Engineer: How does a nanobody grip a surface where nonpolar side chains alternate with charged ones and with glycines that offer only backbone? That is the problem at this site on a Paracoccus phenylacetic acid degradation protein.

The target sequence is: MGIRILHADRDAVAATMPAVEGLSNRNGVLHGGAIMGLADHVGGTAATINLGPGQATTTLESKTNFLRPIRIGDTAHARCVALHRGRTAMIWQTTITRDDGKVAAIVTQTQMILEWRDGG

The starting nanobody is: QVKLEESGGGSVQAGGSLRLSCAASGHIGKDYAMGWFRQVPGKEREGVARIIVRFDVSWYADSVRDRFTISQDNAKNTVYLQMNSLKLEDTAIYYCTLVDTSGFSSYSGKEVWGQGTQVTVSS

Co-folded model of the target and the binder:
């Protein structure tokens, strides 16, 4: 999918994904599935960075609002930030923008935190 | 198979320092985390520190924050735990761990464990 992580730390993950023909729908715009894949990648990365040793995560819920098309030839810009970091759950929000800076999608994910009881 | 070789344990007086090393060998992917657990006999294992190797991002337990530093040498697949201002409570067996992180979640497999190295802090 051509996803490139530009920045990753405990508080934020930023990435890009070029809108190429292979990711197009029939209307010459970036497929909604590719947008969801980009968000899953950055949200999963953010969650993993925030786990300690012996912890795992799984996605409980993910919701996407598609707001504007991204045309082929543009680039999708993702920025993922935490809305909540609790002991048992985290909520991550990814805002996806176009090269013109306009918001194309907003994704909110709930990530559950699981413990390995045997310590591995 | 991944193997972990730990070194650097020993005895030190309170307020002193030790540096632990852990070298990983074998079939290692490009996206992994390395870290340290510790265990006091009769108690459950406690996570100490972890580094996400690709991003050079570290995690610390609250009990060791600002006293311990995890770092890496990517060329050698080696991580170090610098332990400063050691306290009696830091006495434990320290285990190096490695986990594959390539799947977004921590599902690539179970953590691989070293055999442990004793750290003893005395007054």
């Amino acid at each position: 999918m051509g996803i490139r992580i530009l920045h990753a730390d405990r508080d934020a993950v930023a990435a890009t994904m070029p809108a190429v023909e292979g990711l197009s729908n029939r209307n010459g715009v970036l497929h909604g599935g590719a947008i969801m894949g980009l968000a899953d990648h950055v949200g999963g990365t953010a969650a993993t960075i925030n786990l300690g040793p012996g912890q795992a995560t799984t996605t409980l819920e993910s919701k996407t609002n598609f707001l504007r098309p991204i045309r082929i030839g543009d680039t999708a810009h993702a920025r993922c930030v935490a809305l909540h970091r609790g002991r048992t759950a985290m909520i991550w929000q990814t805002t996806i923008t176009r090269d013109d800076g306009k918001v194309a999608a907003i994704v909110t994910q709930t990530q559950m935190i699981l413990e390995w009881r045997d310590g591995g | 198979q991944v193997k972990l070789e730990e070194s650097g344990g020993g005895s030190v007086q309170a307020g002193g320092s030790l540096r632990l090393s852990c070298a990983a060998s074998g079939h290692i992917g490009k996206d992994y985390a390395m870290g340290w657990f510790r265990q006091v006999p009769g108690k459950e294992r406690e996570g100490v520190a972890r580094i996400i190797v690709r991003f050079d991002v570290s995690w610390y337990a609250d009990s060791v924050r600002d006293r311990f530093t995890i770092s890496q040498d990517n060329a050698k697949n080696t991580v170090y735990l610098q332990m400063n201002s050691l306290k009696l409570e830091d006495t434990a067996i320290y285990y190096c761990t490695l986990v594959d992180t390539s799947g977004f979640s921590s599902y690539s497999g179970k953590e691989v464990w070293g055999q442990g190295t004793q750290v003893t802090v005395s007054s």

Analyst: Every structure and binding effect discussed here is predicted by computation, and none is measured. Numbering runs sequentially along each chain, without an antibody scheme. All changes are in the binder, and each candidate is made from, and compared with, the best design so far, the incumbent.

Engineer: What about p.Phe104His with p.Gly109Tyr, both in CDR3? Phe104 rests against target His41 and Gly44, while Gly109 has no lasting contact.

Analyst: The pair is expected to help and becomes the incumbent. His104 meets target Gly44 and Thr45, hydrogen bonding to the Gly44 backbone and to Thr48. Tyr109 lies against target Ala56 and Trp116, and binder Ser106 gains a backbone-to-backbone hydrogen bond with target Thr57. Either the polar contacts or the aromatic packing could be responsible.

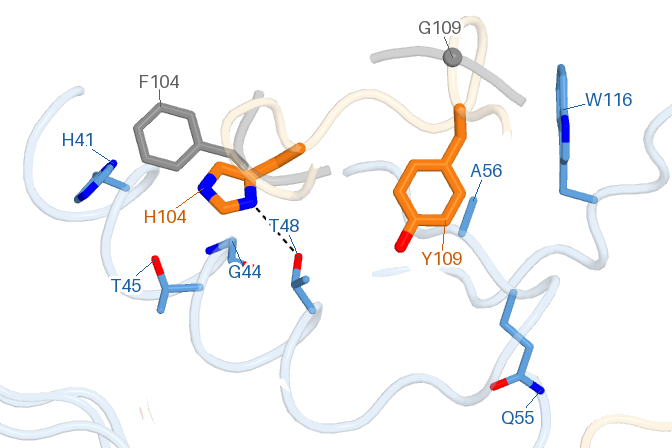
Changes p.Phe104His and p.Gly109Tyr near target Gly44, Thr48, Ala56 and Trp116, with old side chains gray, new ones orange and target residues blue. These views use one predicted model apiece and draw its polar contacts as dashes; the text follows the consensus of the predictions, so the two can differ.

Engineer: In CDR2, Arg50 lies along the target's Leu51, Gly52 and Pro53 loop and hydrogen bonds to the Gly52 backbone. What does p.Arg50Gln do?

Analyst: The modelled interaction is about as strong, so the incumbent stays. Gln50 touches target Pro53 and bonds to the Leu51 backbone, although binder His104 loses its hydrogen bonds and binder Trp59 leaves target Leu51. The amide may stand in for arginine as a donor to backbone carbonyls.

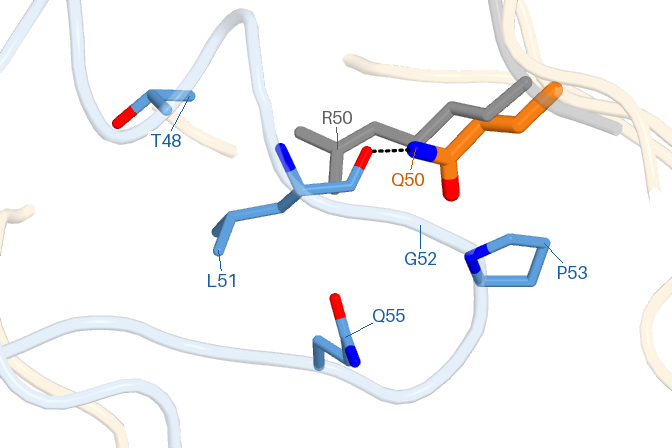
Change p.Arg50Gln beside target Leu51, Gly52 and Pro53.

Engineer: And p.Arg50Ile with p.Phe55Lys? Arg50 holds that loop, and Phe55, also in CDR2, sits against target Ile5, Ala8, Thr45 and Ile49.

Analyst: This candidate badly underperforms in silico, and no reliable binding arrangement emerges. Isoleucine's side chain cannot donate a hydrogen bond, and lysine brings charge to a largely nonpolar patch, so either could be at fault.

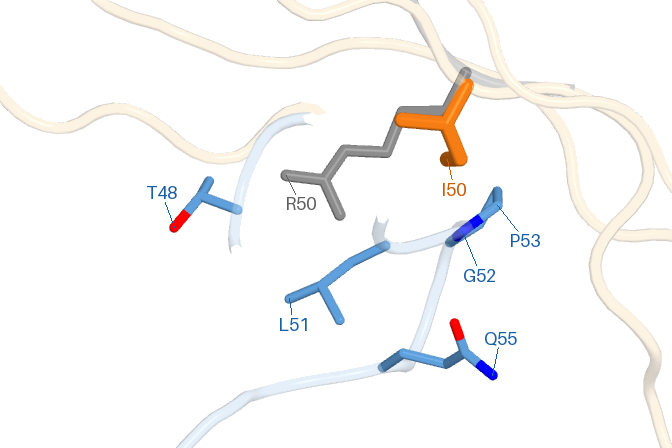
Change p.Arg50Ile, laid onto the earlier design's pose, near target Leu51, Gly52 and Pro53.

Engineer: How does p.Arg50Asn alone fare at the same loop contact?

Analyst: It is computed to be strongly unfavorable, and the binder cannot be placed with confidence. Asparagine has glutamine's amide on a side chain one carbon shorter, which suggests that a donor here also needs reach.

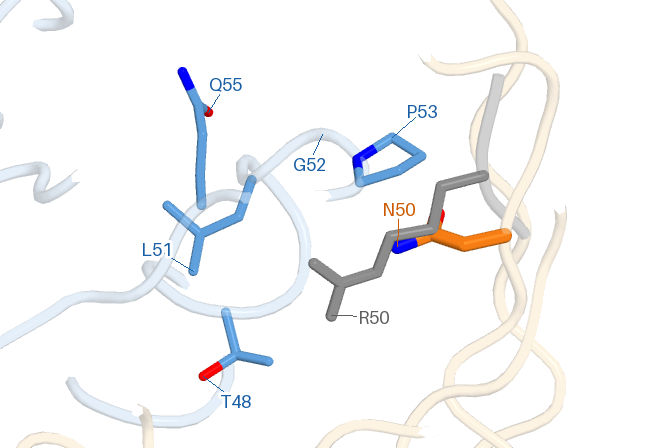
Change p.Arg50Asn near target Thr48, Leu51 and Gly52.

Engineer: Trp59 in CDR2 covers target Leu51, Gly52 and Pro53, and binder Tyr109 meets target Ala56 and Trp116. What happens with p.Trp59Ile and p.Tyr109Leu?

Analyst: Together they are expected to reduce affinity sharply. There is no dependable complex to inspect. Both replacements are hydrophobic, so the loss may concern the breadth or shape of an aromatic ring, though the pair cannot tell us which one.

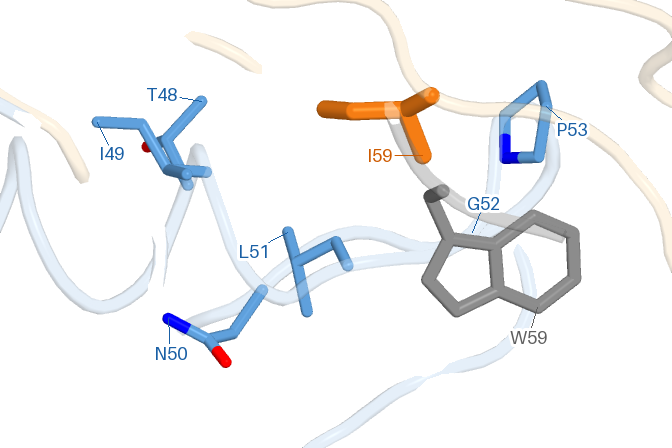
Change p.Trp59Ile beside target Leu51, Gly52 and Pro53.

Engineer: Binder Ile52, in CDR2, touches target Ile49. What about p.Ile52Val?

Analyst: The modelled interaction gets stronger, and Val52 is carried forward. It still touches target Ile49, while binder Arg50 loses its bond to the target Gly52 backbone. A smaller side chain may fit more comfortably, but the contacts do not explain the gain.

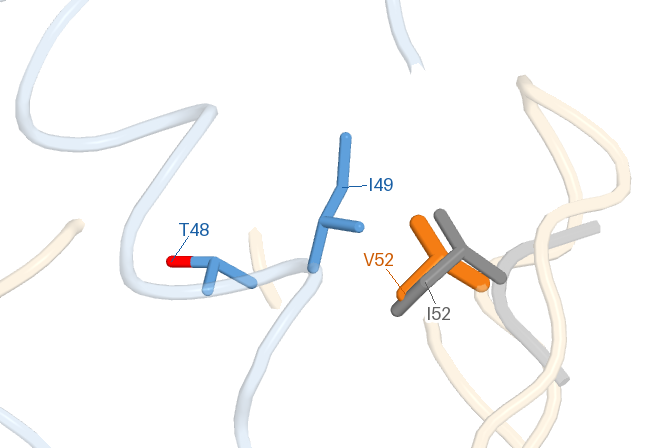
Change p.Ile52Val next to target Thr48 and Ile49.

Engineer: Ser105 in CDR3 only grazes target Thr57 and Thr58. How does p.Ser105Asp compare?

Analyst: It is computed to be roughly neutral and is not kept. Asp105 just brushes target Thr57, and binder Trp113 picks up contact with target Trp116. The position probably sits too near the edge for this charge to matter.

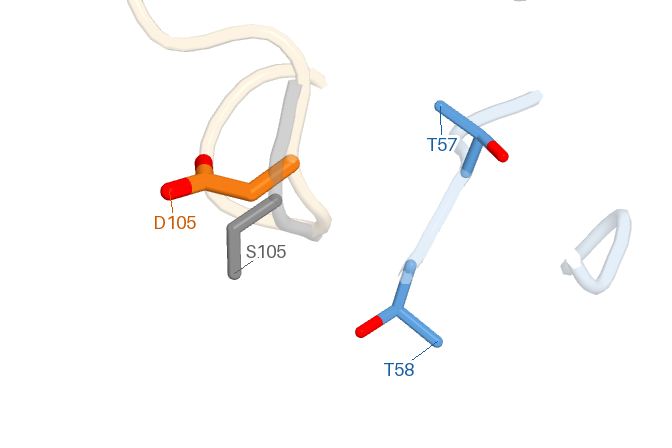
Change p.Ser105Asp near target Thr57 and Thr58.

Engineer: Consider p.Trp59Phe with p.His104Leu. In the incumbent, Trp59 covers the target loop from Leu51 to Pro53, and binder His104 rests on target Gly44.

Analyst: That combination is expected to hurt a great deal. Leu104 still meets target Gly44, while Phe59 leaves target Pro53 and touches Arg10, Ile49, Asn50, Leu51 and Gly52. Binder Val52 loses target Ile49, and binder Arg50 trades a backbone partner, target Thr48, for Gly52. CDR2 may be seated less well despite the wider reach, but neither change can be singled out.

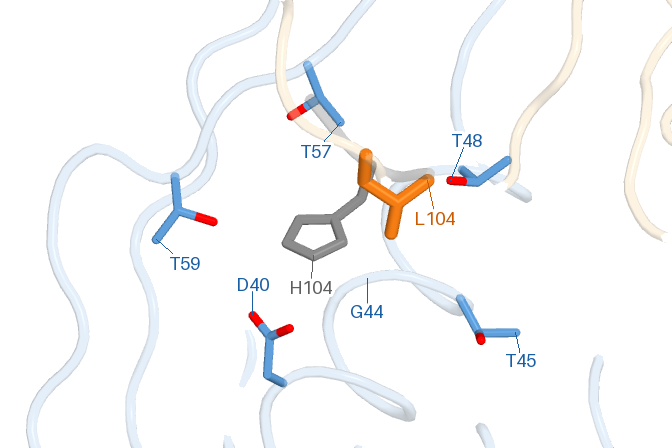
Change p.His104Leu near target Gly44, Thr45 and Thr48.

Engineer: What of p.Arg50Gln with p.Tyr109Asn? Arg50 now lies along the loop and bonds to the backbone of target Thr48 and Leu51, and binder Tyr109 contacts target Ala56.

Analyst: The modelled interaction gets much weaker. Gln50 keeps the target Leu51 bond and Pro53 contact, while Asn109 scarcely reaches target Trp116. Since glutamine alone is tolerated, lost tyrosine packing is the likelier cause, although that tolerance comes from a binder without Val52.

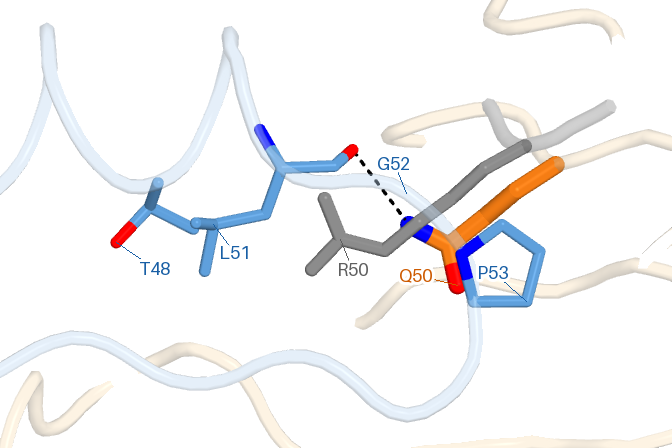
Change p.Arg50Gln with target Thr48, Leu51 and Pro53.

Engineer: And p.Trp59Val with p.Tyr109Ile, replacing the rings on the target's Leu51 to Pro53 loop and on its Ala56?

Analyst: This candidate underperforms in silico. Val59 retains only target Gly52. Ile109 contacts target Ala56 and Trp116, and binder Ser106 adds packing and a hydrogen bond at target Thr57. Reduced loop coverage may outweigh those additions, though it is unclear why this pair suffers less than the isoleucine and leucine pair.

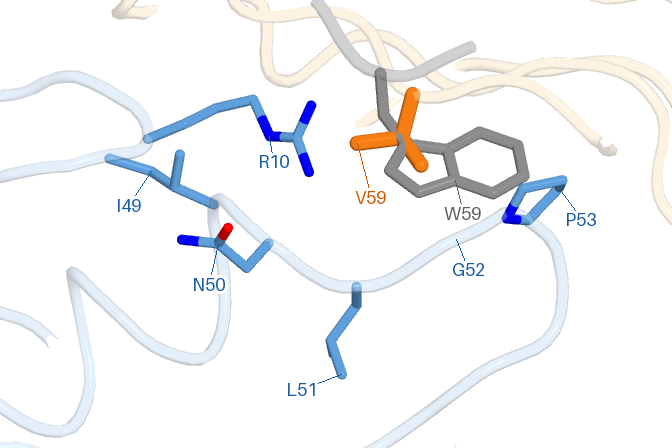
Change p.Trp59Val near target Leu51, Gly52 and Pro53.

Engineer: What does p.Phe55Ile do by itself, where the ring meets target Ile5, Ala8, Thr45 and Ile49?

Analyst: It is expected to reduce affinity greatly, and no trustworthy placement is found. Hydrophobicity alone appears insufficient. Phenylalanine probably bridges the target's strand and helix in a way that a shorter, branched side chain cannot.

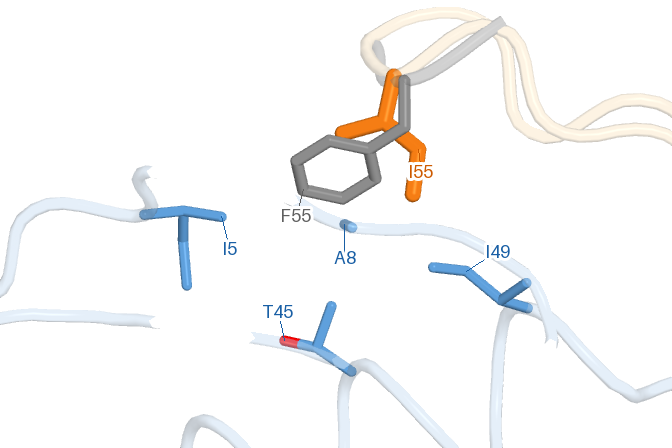
Change p.Phe55Ile, laid onto the earlier design's pose, among target Ile5, Ala8, Thr45 and Ile49.

Engineer: Glu111 in CDR3 hydrogen bonds to the backbone of target Gly54. What follows from p.Glu111Asp?

Analyst: Predicted affinity is essentially unchanged, so Glu111 stays. Aspartate makes the same bond, suggesting that either length of acidic side chain can serve.

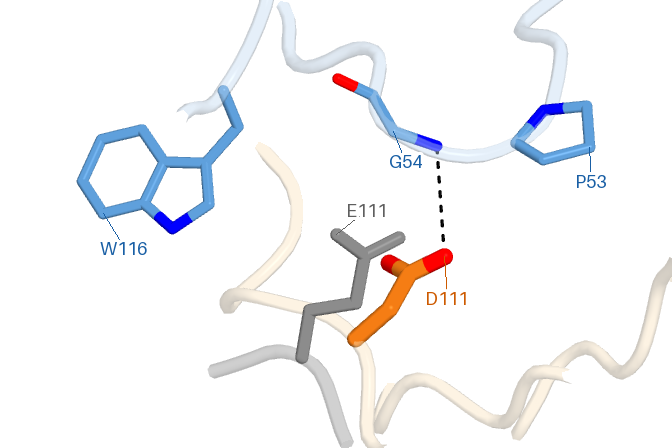
Change p.Glu111Asp near target Pro53, Gly54 and Trp116.

Engineer: Ser106 in CDR3 pairs its backbone with that of target Thr57. How about p.Ser106Tyr?

Analyst: This candidate outperforms the incumbent in silico and replaces it. Tyr106 preserves the backbone bond and lays its ring against target Ala56, Leu114 and Trp116. The gain plausibly comes from burying nonpolar surface at a position that the backbone already holds in place.

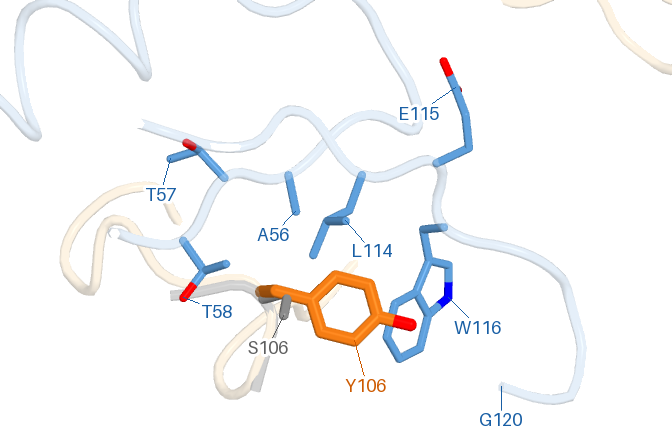
Change p.Ser106Tyr beside target Ala56, Thr57, Leu114 and Trp116.

Engineer: Ser58 in CDR2 makes glancing contact with target Arg10. What does p.Ser58Trp bring?

Analyst: It is computed to be highly unfavorable. Trp58 forms a hydrogen bond to target Arg10 through its backbone, which does not account for the loss. The bulky ring might disturb neighboring CDR2 residues.

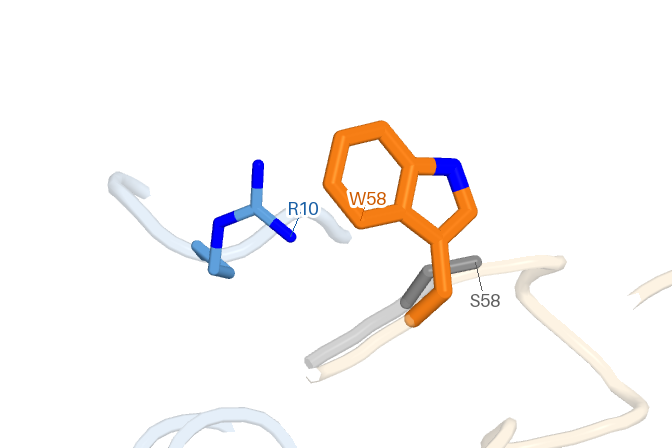
Change p.Ser58Trp next to target Arg10.

Engineer: What about p.Val52Phe, where the valine rests against target Ile49?

Analyst: That change is expected to hurt. Phe52 reaches target Thr48 as well as Ile49, but binder Arg50 loses its bond to the target Thr48 backbone and its packing against Leu51. The ring may crowd the arginine, consistent with valine being preferred over isoleucine too.

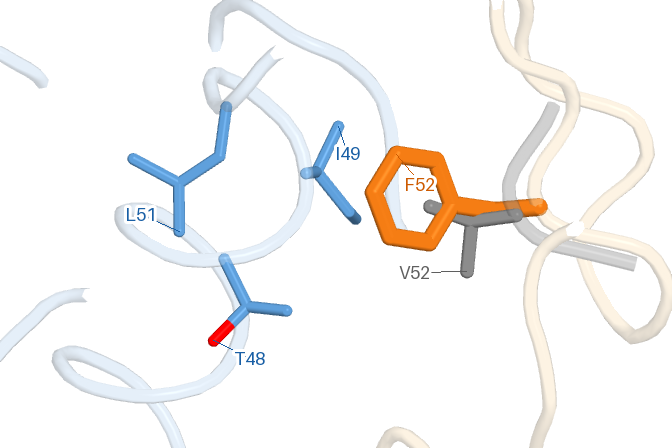
Change p.Val52Phe near target Thr48, Ile49 and Leu51.

Engineer: In the incumbent, Arg50 runs along the loop and bonds to the backbone of target Thr48, Leu51 and Gly52. How does p.Arg50Leu fare?

Analyst: The modelled interaction gets far weaker, leaving the binder's position uncertain. Leucine offers nonpolar bulk but no side-chain donor, supporting the idea that this position must reach backbone carbonyls.

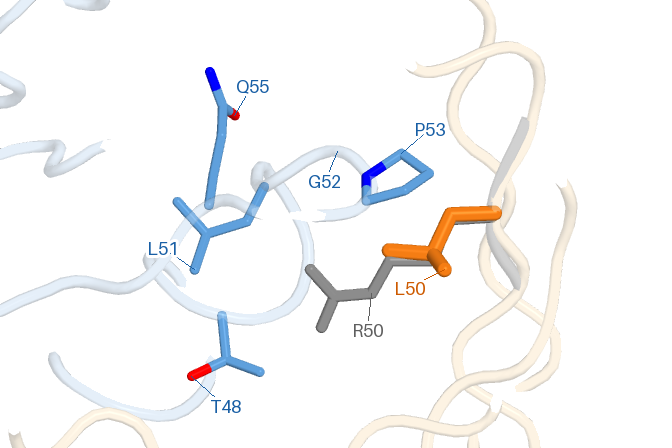
Change p.Arg50Leu, laid onto the earlier design's pose, near target Thr48, Leu51 and Gly52.

Engineer: Binder His104 contacts target Gly44 and Thr45 and hydrogen bonds to Thr48. What happens with p.His104Ser?

Analyst: The two designs perform about equally in silico, and His104 stays. Ser104 has no persistent target contact, so histidine's interactions seem to add little net benefit. The earlier paired gain may therefore owe more to Tyr109, or to removing phenylalanine.

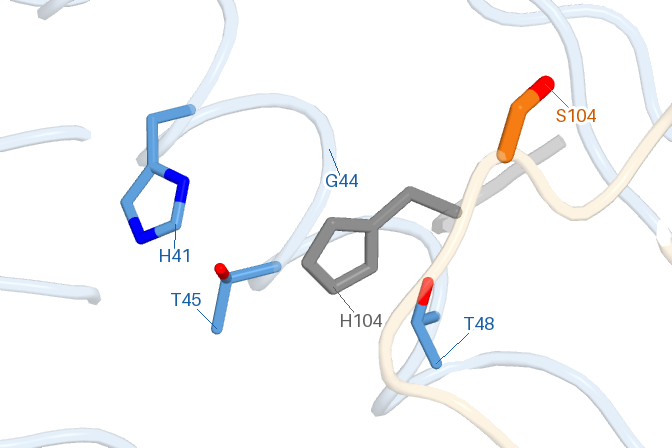
Change p.His104Ser near target His41, Gly44, Thr45 and Thr48.

Engineer: Which design comes out best overall?

Analyst: The one carrying p.Ile52Val, p.Phe104His, p.Ser106Tyr and p.Gly109Tyr. It far outperforms the starting nanobody in silico, with moderate confidence in its predicted interface.

Its sequence is: QVKLEESGGGSVQAGGSLRLSCAASGHIGKDYAMGWFRQVPGKEREGVARIVVRFDVSWYADSVRDRFTISQDNAKNTVYLQMNSLKLEDTAIYYCTLVDTSGHSYYSYKEVWGQGTQVTVSS

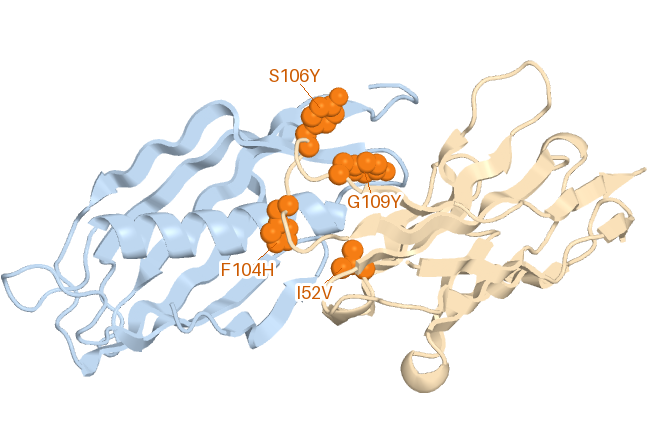
The whole final complex, with the target pale blue, the binder pale orange and side chains that differ from the start as orange spheres.

Engineer: So what does this target want from a binder?

Analyst: In CDR2, the predictions favor a long hydrogen bond donor at position 50, arginine or possibly glutamine, reaching the target backbone around Leu51. They favor phenylalanine at binder position 55, across target Ile5, Ala8, Thr45 and Ile49, and a compact valine at binder position 52. Trp59 appears to suit the target's Leu51 to Pro53 loop, although that evidence comes only from paired changes.

In CDR3, they favor tyrosine at 106 and, less directly, at 109, covering the target surface around Ala56 and Trp116 while the backbone bond to Thr57 is preserved. Binder positions 104, 105 and 111 look more forgiving, accepting serine, aspartate and aspartate respectively.

The predictions argue against short or nonpolar side chains at binder position 50, giving up the rings at 55, 59 and 109, and adding bulky aromatics at 52 or 58.